The target was a response regulator receiver protein from Hyphomicrobiales.

Target sequence: MPVGKKAVAVVDDDEAVLDATSSFLEALGYDARAFNSGEAFLASMAGSDVSCLLTDVNMPGISGIELQDRVRQQRPALPVIMMTALTDDALRRRALAGGARDLLRKPLVADELIRCLEETIGA

Starting minibinder sequence: SNMTRAQKEKRAAKLERFIEVYANFFKQIAENPELHTEHLMKIVKIKFRQFQEKARELREVKAELGQ

Modelled complex:
């Protein structure tokens, strides 16, 4: 039986980054589901069949850390990968302690993203 | 054009951000030739055309702003 595309939710308030990240995910064979805020993702989460959440950390409104906490409460099996422009060790420790699968540095490096997705969702 | 100066300034900033982000995207693709599948390169071709169109638009908007 053929396996359908795995869906990946992408959350980033930066329109250009959201578009480029979504384009890259589609090129890799994922179904990219784009959201320009954490609130927008949470509003859709109940009906969502996404396999992974890829979210920016620093966003207006709900941050990526708060989004992770909300997802953990409602969909604890949904893996969360975070993206950040910062190399703050405390932020990294908070993200990983909260259950994030990984914390990737922006701008995203293609082979790091590919590896992280394969480890998170599987081949 | 029918845009105000403020609207032109916002458009220019948006175009500049798009160009910056996609310049990095293309650099990543160029530096990783093992990723050059037919599917990826189709998407790259589409986005590169968009990149070129937005770069041209940015030059036009900046000229209208006297920049």
């Amino acid at each position: 039986m053929p396996v359908g595309k795995k869906a990946v939710a992408v959350v980033d308030d930066d329109e250009a980054v959201l578009d480029a990240t979504s384009s890259f995910l589609e090129a890799l064979g994922y179904d990219a589901r784009a959201f320009n805020s954490g609130e927008a993702f949470l509003a859709s989460m109940a009906g969502s069949d996404v396999s992974c959440l890829l979210t920016d950390v620093n966003m207006p409104g709900i941050s990526g850390i708060e989004l992770q906490d909300r997802v953990r409460q409602q969909r604890p099996a949904l893996p969360v990968i975070m993206m950040t422009a910062l190399t703050d060790d405390a932020l990294r420790r908070r993200a990983l302690a909260g259950g994030a699968r990984d914390l990737l540095r922006k701008p995203l490096v293609a082979d790091e993203l590919i590896r992280c997705l394969e480890e998170t969702i599987g081949a | 054009s029918n845009m105000t100066r403020a609207q032109k300034e916002k458009r220019a900033a948006k175009l500049e951000r798009f160009i910056e982000v996609y310049a990095n995207f293309f650099k990543q693709i160029a530096e990783n030739p093992e990723l050059h599948t037919e599917h990826l390169m189709k998407i790259v071709k589409i986005k590169f055309r968009q990149f070129q169109e937005k770069a041209r638009e940015l030059r036009e908007v900046k000229a209208e702003l006297g920049q």

All structures and outcomes here were computational predictions, not measurements.

## Variant 1: L35I

L35I was probably a neutral swap for predicted binding. Leu35, in a binder loop, rested against the target's Ile114, whereas isoleucine met the target's Phe24. One hydrophobic contact apparently stood in for another, and the starting design remained the current lead.

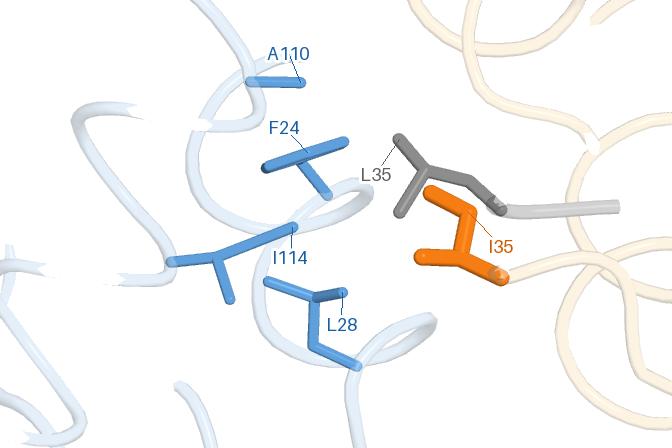
L35I, with the old side chain in gray, the new one in orange, and target residues Phe24, Leu28, Ala110 and Ile114 in blue. Only one of the repeated predictions is pictured each time, with dashes for its possible hydrogen bonds; the text goes by what most predictions agree on, which may be fewer bonds.

## Variant 2: V21A

The V21A variant was predicted to bind far less strongly than the current lead. Val21, on the binder's first helix, had covered the target's Ala16 and Val17. With alanine, no reliable bound arrangement emerged, so lost hydrophobic packing was only a plausible explanation.

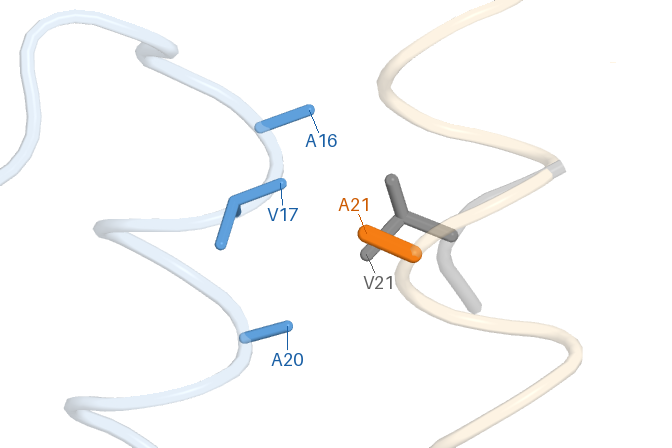
V21A beside target residues Ala16, Val17 and Ala20.

## Variant 3: N24D

The N24D variant was expected to associate about as readily as the current lead. Asn24, on the binder's first helix, lay against Pro107 in a target loop. Aspartate only grazed Pro107 and neighboring Leu108, but the binder's Gln28 gained a hydrogen bond to the Leu108 backbone, perhaps compensating. The swap was not kept.

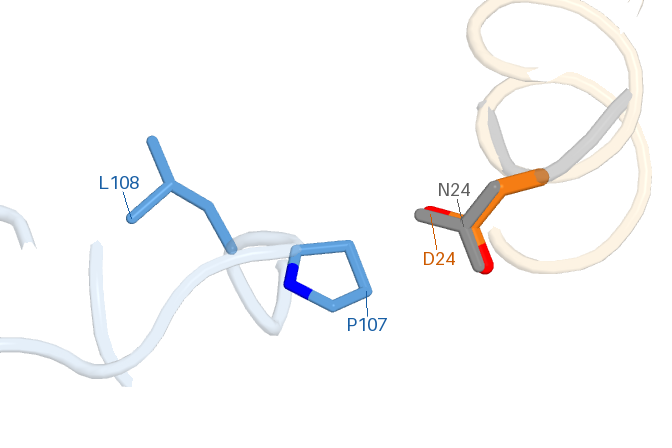
N24D beside target residues Pro107 and Leu108.

## Variant 4: N24E

The N24E variant was a better predicted binder than the current lead and replaced it. Glutamate leaned on the target's Pro107, as asparagine had. Its extra length may have suited that loop better than either asparagine or aspartate, although the contacts did not explain the gain.

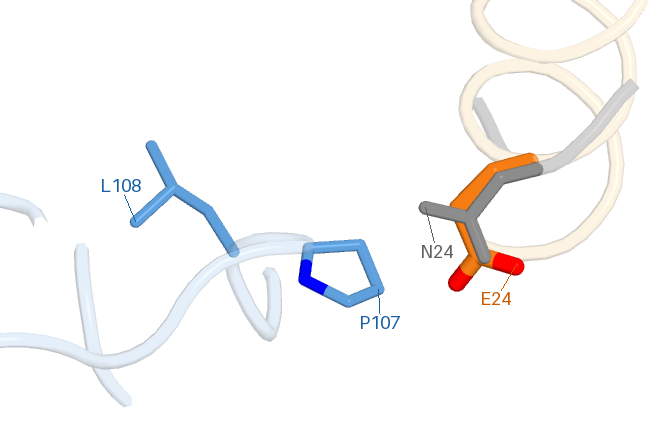
N24E with the target's Pro107 and Leu108.

## Variant 5: I29F

I29F gave a far worse predicted binder. Ile29, late in the binder's first helix, had packed against the target's Phe24, while phenylalanine found no consistent contact with the target. The larger, rigid ring probably could not fit where isoleucine had sat.

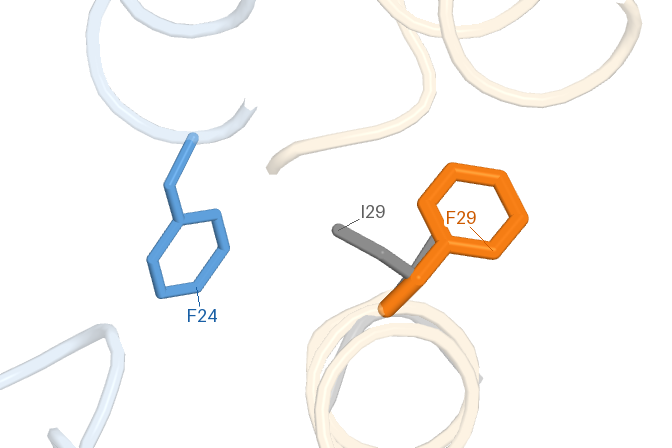
I29F near the target's Phe24.

## Variant 6: H39N

The H39N variant was computed to bind about as strongly as the current lead. His39, on the binder's second helix, hydrogen-bonded to the backbone of the target's Glu26 and touched adjacent Ala27. Asparagine bonded to the backbone of both, apparently an even trade, and histidine stayed.

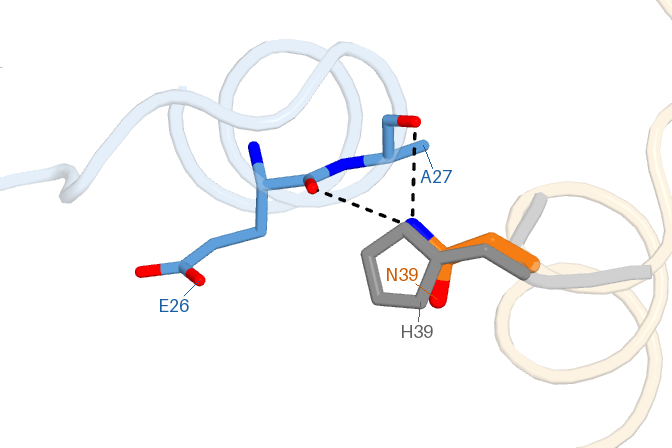
H39N beside target residues Glu26 and Ala27.

## Variant 7: Y22F

The Y22F variant was predicted to associate more readily than the current lead, and the swap was carried forward with N24E. Tyr22, on the binder's first helix, had hydrogen-bonded to the target's Asp19 and Ser23 side chains and to the backbone of Asp19 and Ala20. Phenylalanine lost those bonds but kept the packing against Asp19 and Ala20. The hydroxyl's bonds may not have repaid the cost of removing it from water.

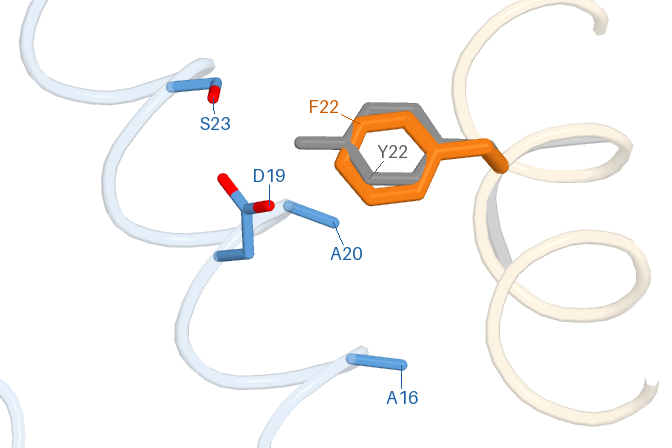
Y22F with target residues Ala16, Asp19, Ala20 and Ser23.

## Variant 8: Q28L

Against this target, the Q28L variant was a far worse predicted binder than the current lead. Gln28, on the binder's first helix, had hydrogen-bonded to the backbone of the target's Ala110. Leucine instead packed against the target's Phe24, Val109 and Ala110, and the binder's Glu24 lost contact with the target's Pro107. Added hydrophobic surface apparently could not replace a directional bond to the backbone.

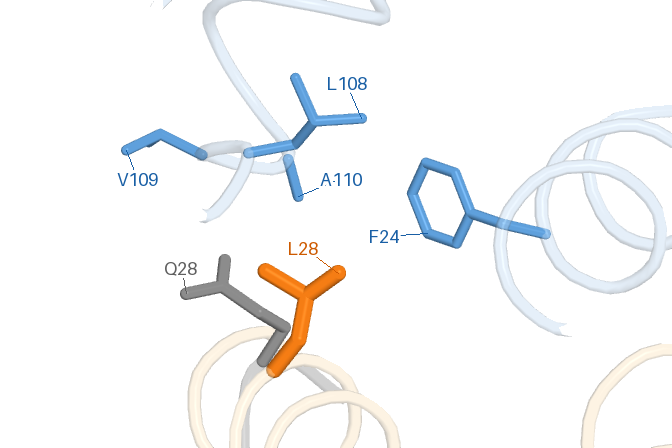
Q28L among target residues Phe24, Leu108, Val109 and Ala110.

## Variant 9: L40A

L40A gave a far better predicted binder and joined N24E and Y22F in the current lead. At this position on the binder's second helix, both leucine and alanine touched the target's Ala27. In the binder's loop, Asn32 gained contact with the target's Ala110, and Leu35 with the target's Ala27. The smaller side chain may have let this region settle closer, outweighing any repulsion as the binder's Glu34 approached the target's Glu118.

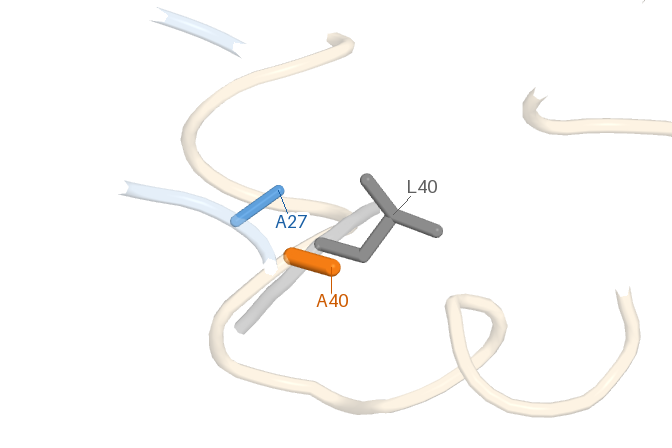
L40A beside the target's Ala27.

## Variant 10: F22W

The F22W variant was expected to bind less strongly than the current lead. Tryptophan preserved phenylalanine's packing against the target's Asp19 and Ala20 and also reached Ser23, while the binder's Glu34 no longer sat near the target's Glu118. These seemingly helpful changes did not explain the decline, though the bigger ring may have fitted awkwardly.

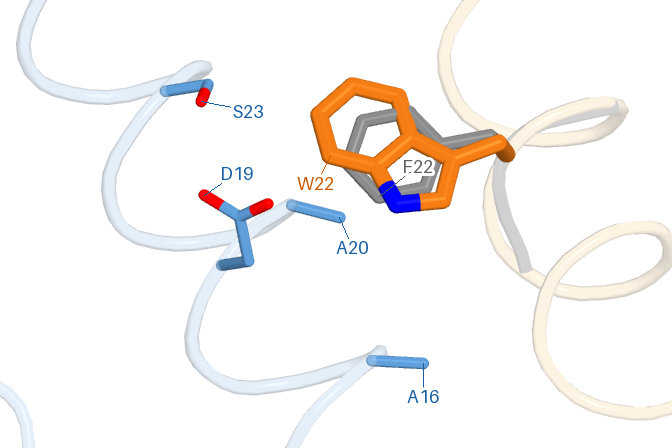
F22W with target residues Ala16, Asp19, Ala20 and Ser23.

## Variant 11: F18W

As modelled, the F18W variant associated about as readily as the current lead. Phe18, on the binder's first helix, only brushed the target's Ala16 and Asp19. Tryptophan rested on Ala16 and hydrogen-bonded to Asp19, but a bond competing with water may have added little. The swap was not kept.

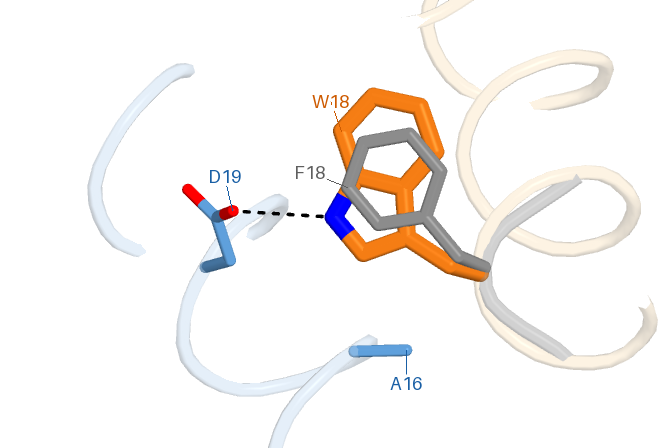
F18W near the target's Ala16 and Asp19.

## Variant 12: F25I

The F25I variant was a far worse predicted binder than the current lead. Phe25, on the binder's first helix, lay across the target's Ser23 and Phe24, whereas isoleucine met Ala20 instead. The binder's Gln28 shifted from the target's Phe24 toward Leu108, Val109 and Ala110, and the binder's Glu24 and Asn32 lost their packing on the target's Pro107 and Ala110, respectively. The aromatic ring seemed to help position its neighbors.

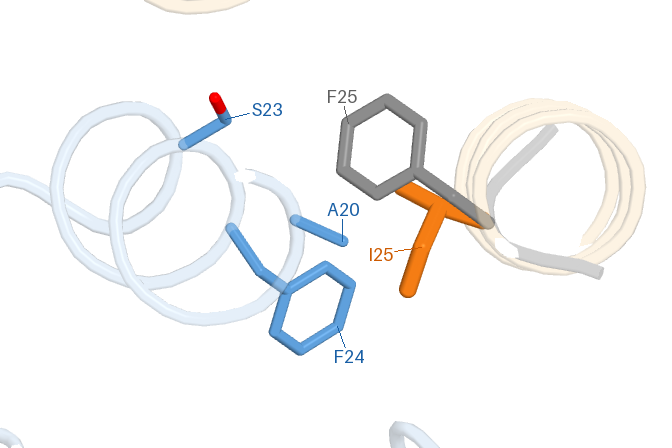
F25I beside target residues Ala20, Ser23 and Phe24.

## Variant 13: F25W

F25W was probably neutral for predicted binding. Tryptophan retained contact with the target's Ser23 and Phe24, adding packing and a backbone hydrogen bond at Ala20. Together with F25I, this suggested that a broad aromatic face mattered more than extra contacts. Phenylalanine stayed.

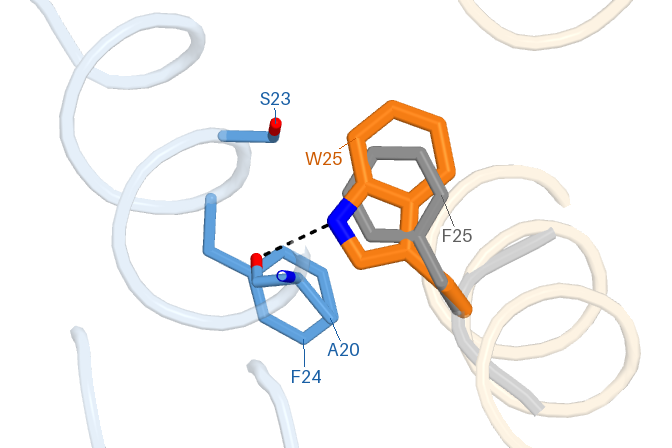
F25W with the target's Ala20, Ser23 and Phe24.

## Variant 14: K14R

The K14R variant was predicted to bind about as strongly as the current lead. From the binder's first helix, lysine and arginine each formed a salt bridge with the target's Glu15. Either positive side chain appeared to serve, and lysine was retained.

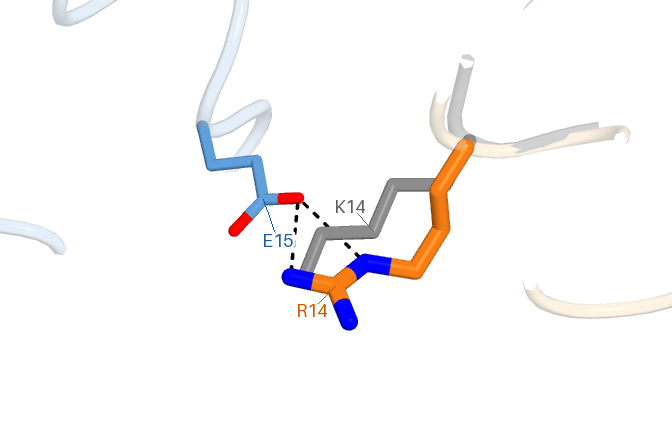
K14R near the target's Glu15.

## Variant 15: V21W

The V21W variant was computed to associate less readily than the current lead. Tryptophan extended valine's contacts with the target's Ala16 and Val17 to Ala20 and Pro107, and the binder's Arg17 and Phe18 gained packing nearby. However, the binder's Phe22 lost its hold on the target's Asp19 and Ala20, suggesting that the added bulk displaced a useful neighbor.

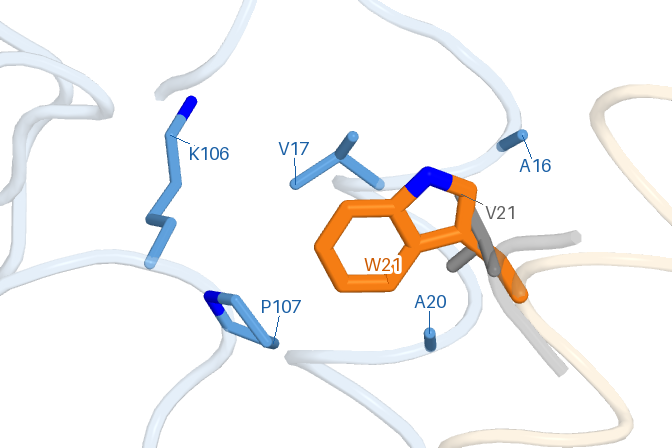
V21W among target residues Ala16, Val17, Ala20, Lys106 and Pro107.

## Variant 16: R17H

The R17H variant was about as good a predicted binder as the current lead. Arg17, on the binder's first helix, formed a salt bridge with Asp14 in a target loop. Histidine hydrogen-bonded to and rested against that aspartate, while the binder's Phe18 gained packing on the target's Ala16. These contacts may have offset the lost charge pair, and arginine stayed.

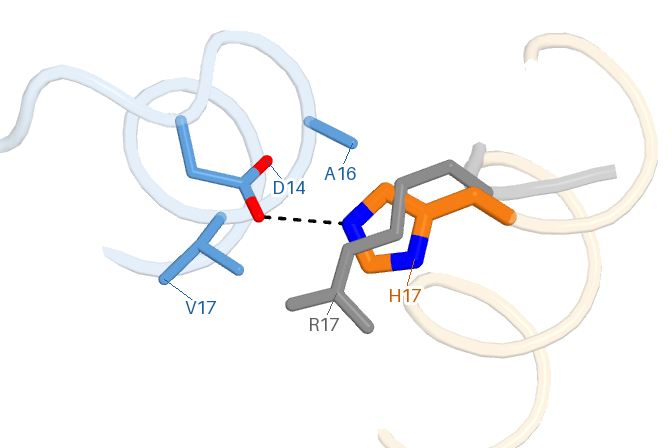
R17H beside target residues Asp14, Ala16 and Val17.

## What the predictions favored

The best design carried N24E, Y22F and L40A and was predicted to bind far better than the start, with a confidently modelled interface.

Final sequence: SNMTRAQKEKRAAKLERFIEVFAEFFKQIAENPELHTEHAMKIVKIKFRQFQEKARELREVKAELGQ

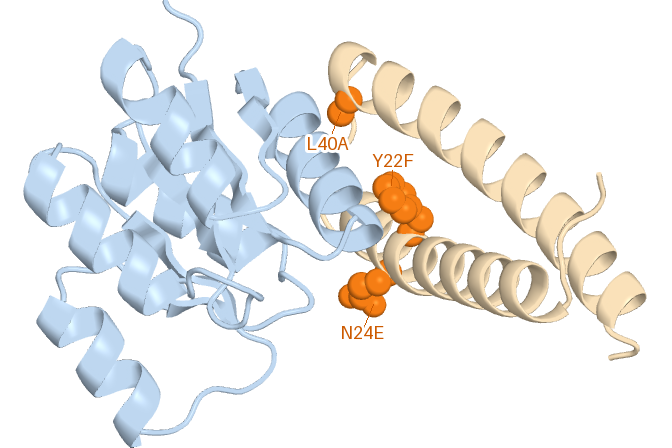
The whole final complex, with the target in pale blue, the binder in pale orange, and the N24E, Y22F and L40A side chains as orange spheres.

Along the target helix running from Glu15 to Leu28, the predictions favored hydrophobic binder side chains of well-matched size: valine at 21, phenylalanine at 22, phenylalanine or tryptophan at 25, isoleucine at 29 and a small alanine at 40. Facing the target's Pro107 to Ala110 stretch, they favored glutamate at binder position 24 and glutamine at 28, with its hydrogen bond to the target backbone.

Around this core, the binder's Lys14, Arg17 and Lys47 paired with the target's Glu15, Asp14 and Asp19, respectively, although Lys47 was never varied. The binder tolerated arginine at 14, histidine at 17, tryptophan at 18, isoleucine at 35 and asparagine at 39, each without clear gain.

The predictions most strongly disfavored shrinking the binder's Val21, removing the ring at 25, adding one at 29, or replacing Gln28 with leucine. They also argued against tryptophan at 21 or 22, tyrosine at 22 and leucine at 40, all places where fit appeared to matter more than bulk or additional contacts.